Researcher: The target is a nucleotidyltransferase family protein from an unclassified Flavobacterium.

Target sequence: MSSFGLSSNYITKINSVFHQYFNIDEVIIFGSRAKGNYRDNSDIDLAIKGKLIDLSTLQQIENKLEELYIPNFIDLIIFDKIENPHLVNHINRVGKQFYKKGKSY

Starting nanobody: QVQLVESGGGLVQPGGSLRLSCVASGFAVNSHTMNWFRQAPGKEREFVAGVIWRYGVFYYADSVKGRFTVSRDDAKNTVYLQMNSLKPEDTGVYYCKRRVSKSGFVLWGQGTQVTVSS

A model of the two together, with the target as the first chain:
């Protein structure tokens, strides 16, 4: 459970990207990997929380994540831009901390 | 094998409309993050619009918000970019892209030219 079914190497690689962005406060993993009903090939669903996260920053992060050669699809969402209240409720209910600014990795 | 093919570009006057198509082969568009990018001559590729279908999440660049709409046709396995109120600044080659996870493989289409000129 602490690894969400992901190797610690992949988690470290992904978090090294988030660490480059000081306006990211936290990243929340949600979906099957947060619920514990994932398969090995399940997507990695991540919601970014932070101050003034814009689409330019999102695209930069996505480009950097593609260079990591992670074997799973990664869905990356800006939490404060979610318009669907059911998705917000899902993330609040089942989401787990994946990255926290200032935490050592 | 997997493929994306864009079409629907052309020459249009300012204020006009075009609908771009991105036909996918080898995978279902409704199960992946799909993005549209564009590139003007001598400039870097820039993000235009994106969608994560499973969660109903849509993103639009500020320069196109309110004018462009992403949609899909599952029967044709096609993603559309409806472009209204076109401006000369919208000129460029438009690409669709699937977000790729496995070993960093990035799937782009060949691009379709859009020219907005009086």
């Amino acid at each position: 459970m602490s690894s969400f079914g992901l190797s610690s190497n992949y988690i470290t690689k992904i978090n090294s990207v988030f660490h480059q962005y000081f306006n990211i406060d936290e990243v929340i993993i949600f979906g099957s990997r947060a619920k514990g009903n994932y398969r090995d090939n399940s997507d990695i669903d991540l919601a970014i929380k932070g101050k003034l996260i814009d689409l330019s920053t999102l695209q930069q992060i996505e480009n950097k994540l593609e260079e990591l050669y992670i074997p799973n699809f990664i869905d990356l969402i800006i939490f404060d831009k979610i318009e669907n209240p059911h998705l917000v409720n899902h993330i609040n209910r089942v989401g787990k901390q994946f990255y926290k600014k200032g935490k050592s990795y | 094998q997997v493929q994306l093919v864009e079409s629907g570009g052309g020459l249009v006057q300012p204020g006009g409309s075009l609908r771009l198509s991105c036909v996918a082969s080898g995978f279902a568009v409704n199960s992946h993050t799909m993005n549209w990018f564009r590139q003007a001559p001598g400039k870097e590729r820039e993000f235009v619009a994106g969608v994560i279908w499973r969660y109903g999440v849509f993103y639009y660049a500020d320069s196109v918000k309110g004018r462009f709409t992403v949609s899909r046709d599952d029967a044709k396995n096609t993603v559309y970019l409806q472009m209204n109120s076109l401006k000369p600044e919208d000129t460029g080659v438009y690409y669709c892209k699937r977000r790729v996870s496995k070993s960093g493989f990035v799937l782009w289409g060949q691009g379709t030219q859009v020219t907005v000129s009086s």

Modeller: Every structure and outcome here is a model's prediction, not a laboratory measurement.

Researcher: Numbering each chain sequentially, what does the first step, R99T+K102P in the binder's CDR3, do?

Modeller: It ranks better than the start and becomes the reference. Arg99 only grazes the target, whereas Thr99 hydrogen-bonds to target Glu66. Lys102 rests on target Pro71 alone, while Pro102 also covers Asn72 and Phe73 and may stiffen the loop. Either edit could account for the gain.

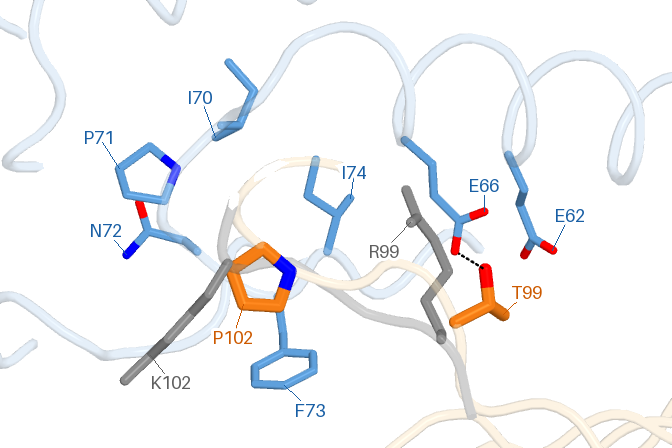
R99T+K102P near target Glu66, Pro71 and Phe73, with old side chains gray, new ones orange and target residues blue. Only one of the repeated predictions is pictured each time, with dashes for its possible hydrogen bonds; the description keeps to bonds found in a majority of the models.

Researcher: What about Y59E+S103V?

Modeller: That ranks far worse. In the reference, CDR2's Tyr59 lies against target Leu55, Leu58 and Lys81 and hydrogen-bonds to the Ile78 backbone. Glutamate probably suits that greasy patch poorly, but the variant cannot be placed reliably, so its contacts are unknown.

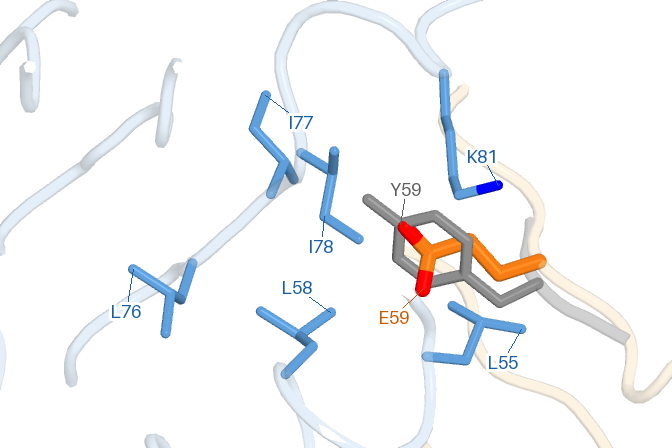
Y59E beside target Leu55, Leu58, Ile78 and Lys81.

Researcher: And R54K+S103N?

Modeller: This is predicted to strengthen binding, and both edits carry forward. In CDR2, Lys54 keeps arginine's salt bridges to target Asp43, Asp45 and Asp75. Asn103 retains serine's backbone hydrogen bond with target Ile70 and adds packing against Pro71, a possible source of the gain.

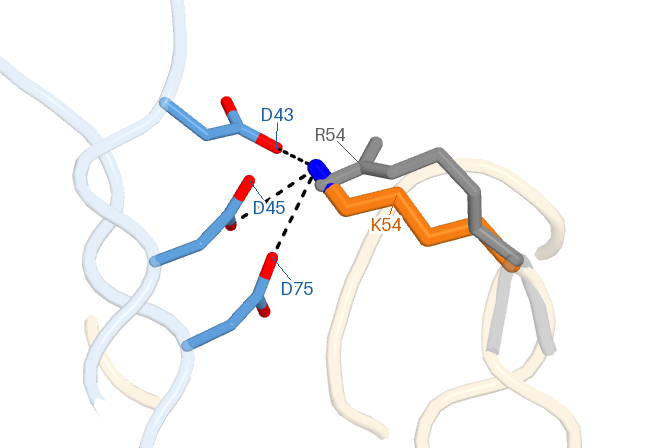
R54K among target Asp43, Asp45 and Asp75.

Researcher: How does T33G+N103G fare?

Modeller: It ranks about the same, so the reference stays. CDR1 loses Thr33's hydrogen bond to target Asp75. Gly103 gives up target Pro71 but keeps the Ile70 bond, which needs no side chain. Neither lost contact appears essential.

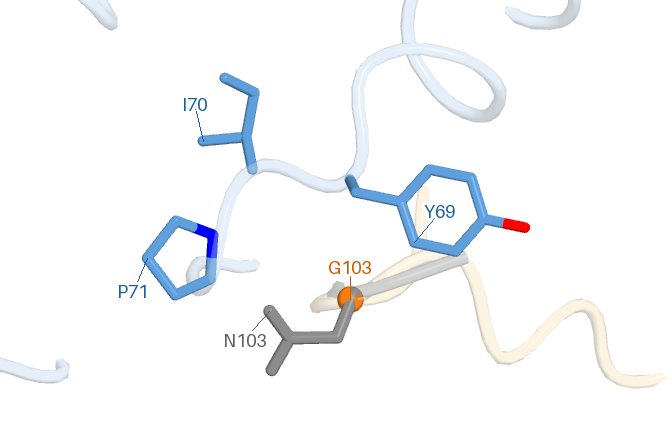
N103G alongside target Tyr69, Ile70 and Pro71.

Researcher: What does T33G+W53F give?

Modeller: A design more likely to bind, by the model, and the new reference. Gly33 only brushes target Asp75, and neither tryptophan nor phenylalanine at CDR2 position 53 holds a steady contact. Elsewhere, binder Asn35 gains a hydrogen bond to target Gln59, and binder Tyr55 a backbone one to target Asn84. The edited residues' own contacts don't explain the result; the loops may settle differently.

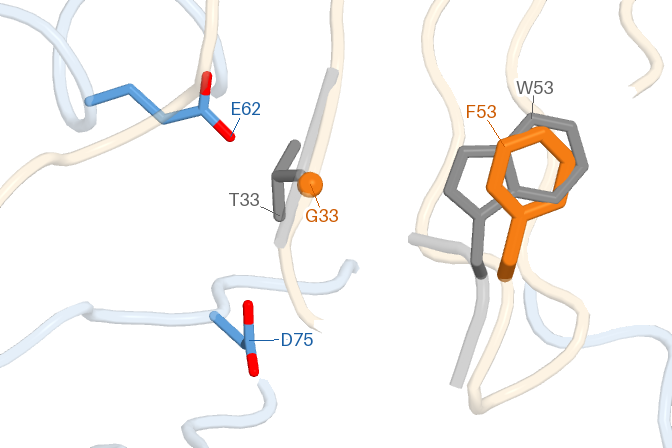
T33G+W53F with target Glu62 and Asp75.

Researcher: What happens with K54R+P102A?

Modeller: It ranks worse and is dropped. Arg54 bridges the same target aspartates, and Ala102 touches the same residues as proline. However, the hydrogen bonds from binder Asn35 to target Gln59 and binder Ser101 to target Glu66 disappear. Losing proline's rigidity might loosen the fit, though that edit isn't isolated.

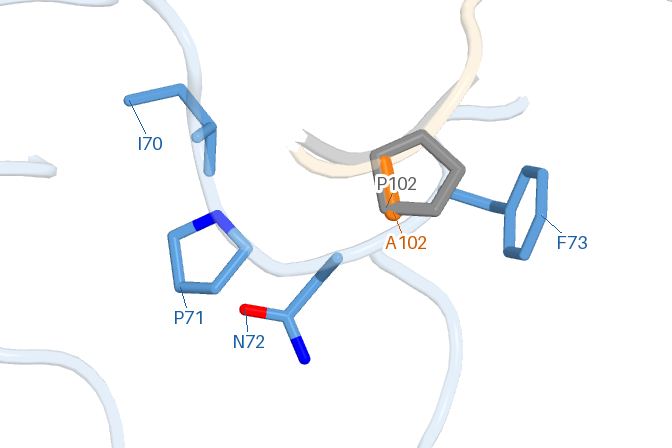
P102A next to target Pro71, Asn72 and Phe73.

Researcher: And G33Y+V106H?

Modeller: The pair is predicted to weaken binding. Tyr33 gains a hydrogen bond to target Glu62, while CDR3's His106 keeps valine's contact with target Glu66 and hydrogen-bonds to it and Glu67. Yet binder Asn35 loses its bonds to target Gln59 and Glu62, perhaps crowded out by the tyrosine. New hydrogen bonds can come at the cost of existing ones.

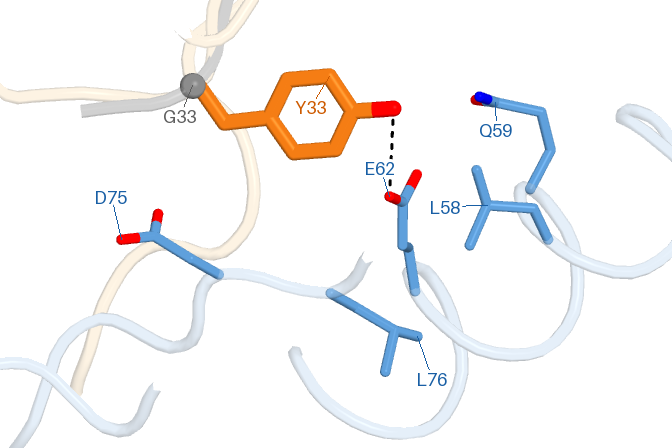
G33Y near target Gln59, Glu62 and Asp75.

Researcher: How about P102D+G104A in CDR3?

Modeller: By the model, that is far less likely to bind. Asp102 merely skims the target loop where proline sits snugly, and Ala104 lacks even glycine's light contacts. Binder Ser101 also lets go of target Glu66. Proline and glycine both have unusual backbone preferences, so replacing them may reshape CDR3.

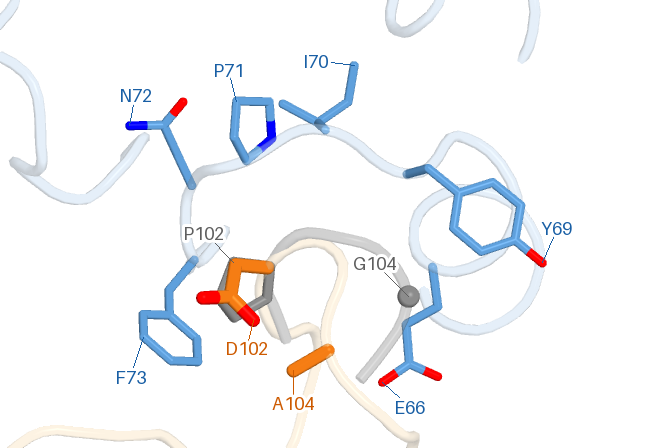
P102D+G104A with target Glu66 and the stretch from Tyr69 to Phe73.

Researcher: What does R98G+T99D do in the same loop?

Modeller: It ranks far worse. Gly98 loses arginine's packing against target Phe73. Thr99 rests on target Glu62 in the reference, whereas Asp99 puts a negative charge near both Glu62 and Asp75. Repulsion and lost packing plausibly both contribute.

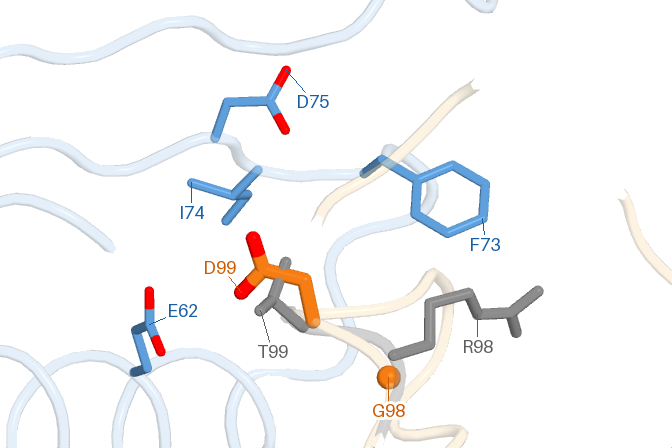
R98G+T99D near target Glu62, Phe73 and Asp75.

Researcher: And G33D+S101T?

Modeller: This step is predicted to weaken binding greatly. Unlike glycine, Asp33 presses a carboxylate against target Asp75 and close to Glu62, again suggesting repulsion. In CDR3, Thr101 trades serine's hydrogen bonds with target Glu66 for contact with Phe73.

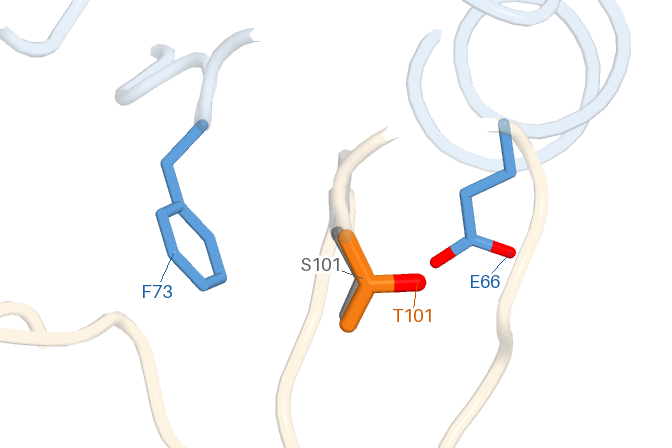
S101T with target Glu66 and Phe73.

Researcher: Where does S31Q+Y59S land?

Modeller: It ranks worse than the reference. CDR1 position 31 hardly reaches target Asp43 with either residue. Ser59 still touches target Leu55 but loses Leu58, Lys81 and the Ile78 backbone bond. Serine keeps a hydroxyl, yet seems too short to do tyrosine's job.

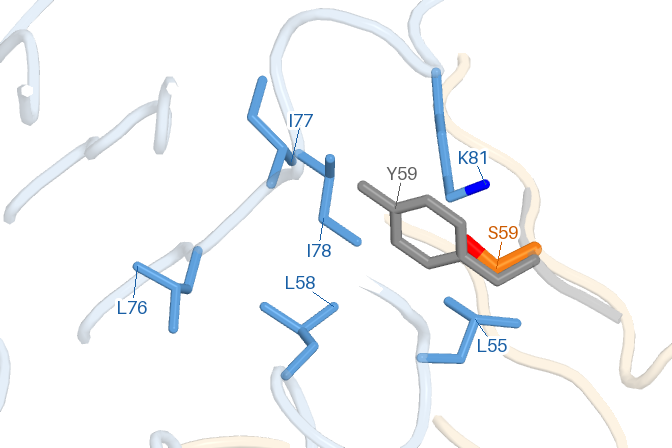
Y59S beside target Leu55, Leu58, Ile78 and Lys81.

Researcher: What comes of R98S+N103D?

Modeller: The model rates it less likely to bind. Asp103 preserves asparagine's contacts, but Ser98 loses target Phe73, and binder Ser101 no longer bonds to target Glu66. New CDR1 contacts, including Phe27 against target Phe73, apparently don't compensate.

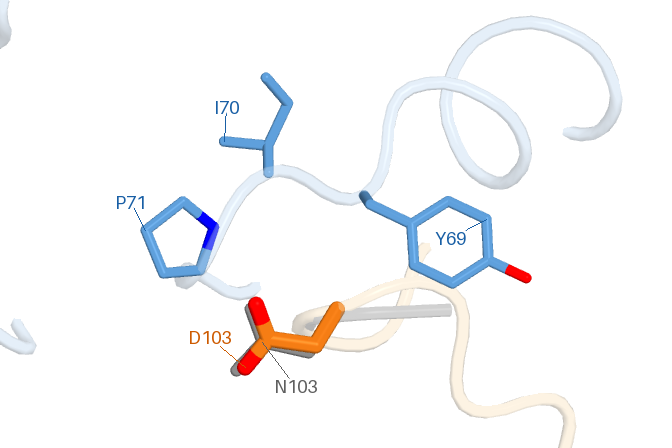
N103D alongside target Tyr69, Ile70 and Pro71.

Researcher: And P102R+N103S?

Modeller: That ranks far worse. Of proline's target partners, Arg102 keeps only Phe73, and Ser103 loses the backbone bond to target Ile70. Serine makes that bond in earlier designs, so I suspect arginine shifts the loop.

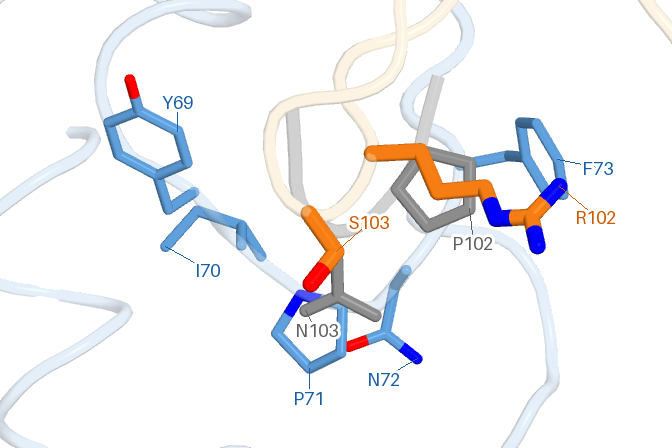
P102R+N103S along the target stretch from Tyr69 to Phe73.

Researcher: What about Y55H+S101G?

Modeller: Predicted binding is essentially unchanged, and the reference stands. In CDR2, His55 keeps tyrosine's packing against target Phe30 and Leu87 and its hydrogen bond to Asp45, though not the Asn84 bond. Gly101 gives up the hydrogen bonds to target Glu66, which cautions against blaming earlier setbacks on those bonds alone.

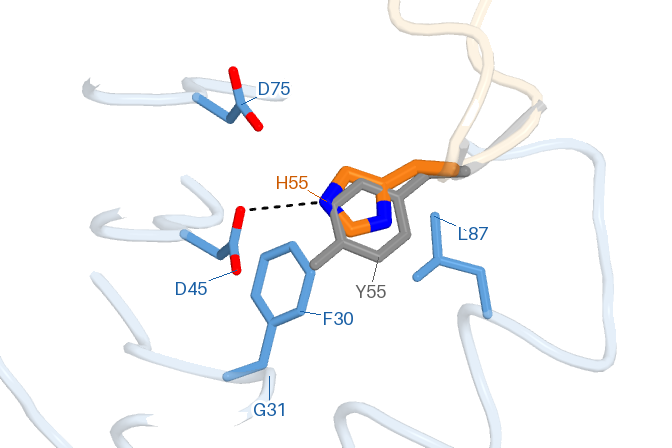
Y55H among target Phe30, Asp45 and Leu87.

Researcher: How does N35L+Y55I compare?

Modeller: It is far less likely to bind, by the model. In CDR1, Leu35 cannot make asparagine's hydrogen bonds to target Gln59 and Glu62. Ile55 still meets target Phe30 and Leu87 and adds Ile77, but loses the Asp45 and Asn84 bonds. Hydrophobic contact seems a poor replacement for these polar links.

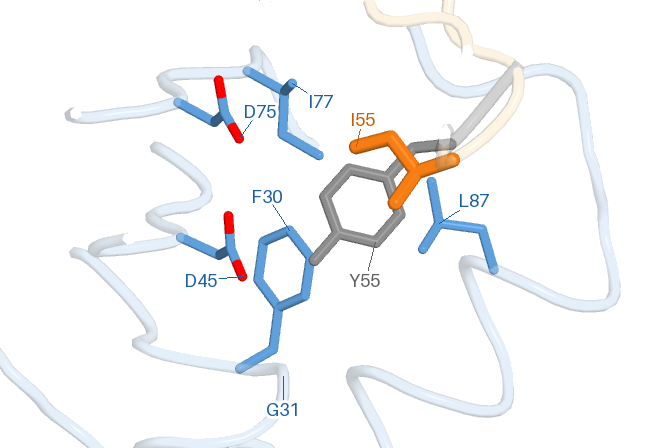
Y55I among target Phe30, Asp45, Ile77 and Leu87.

Researcher: And N35R+Y55K?

Modeller: It ranks worse. Arg35 replaces asparagine's hydrogen bonds with a salt bridge to target Glu62. Lys55 bridges target Asp45 and Asp75 but leaves Leu87, while binder Lys54 loses its own bridge to target Asp75. The neighbouring lysines may compete for the same acids.

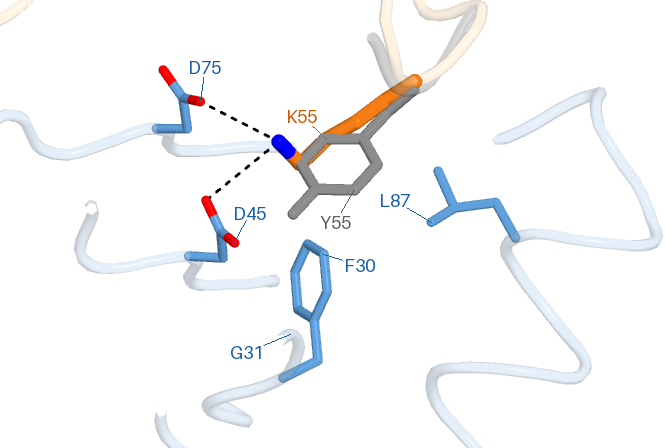
Y55K near target Phe30, Asp45, Asp75 and Leu87.

Researcher: Which design is best overall?

Modeller: The one carrying T33G+W53F+R54K+R99T+K102P+S103N. It ranks far better than the start, and its interface is predicted with confidence.

Final sequence: QVQLVESGGGLVQPGGSLRLSCVASGFAVNSHGMNWFRQAPGKEREFVAGVIFKYGVFYYADSVKGRFTVSRDDAKNTVYLQMNSLKPEDTGVYYCKRTVSPNGFVLWGQGTQVTVSS

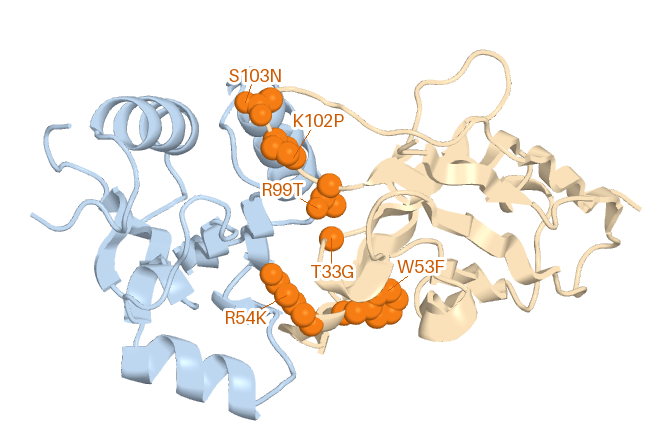
The whole final complex, with the target pale blue, the binder pale orange and side chains that differ from the start as orange spheres.

Researcher: What does this target want from a binder?

Modeller: The edits come in pairs, so preferences at single positions are inferences. In CDR2, the predictions favor a positive residue at 54 for the target's aspartate cluster, lysine in the best design. They also favor a hydrogen-bonding ring at 55, tyrosine or histidine, and Tyr59 against the patch around target Leu55 and Leu58. In CDR1, they favor a small, uncharged residue at 33 and Asn35 facing target Gln59 and Glu62.

In CDR3, they favor Arg98 on target Phe73, a compact neutral residue like threonine at 99, and Pro102 against the target's Pro71 to Phe73 loop. Binder position 103 is more tolerant, bonding through its backbone to target Ile70. The predictions argue against acids at binder positions 33, 59, 99 and 102, bulk at 33, and making 35 and 55 both aliphatic or both positive.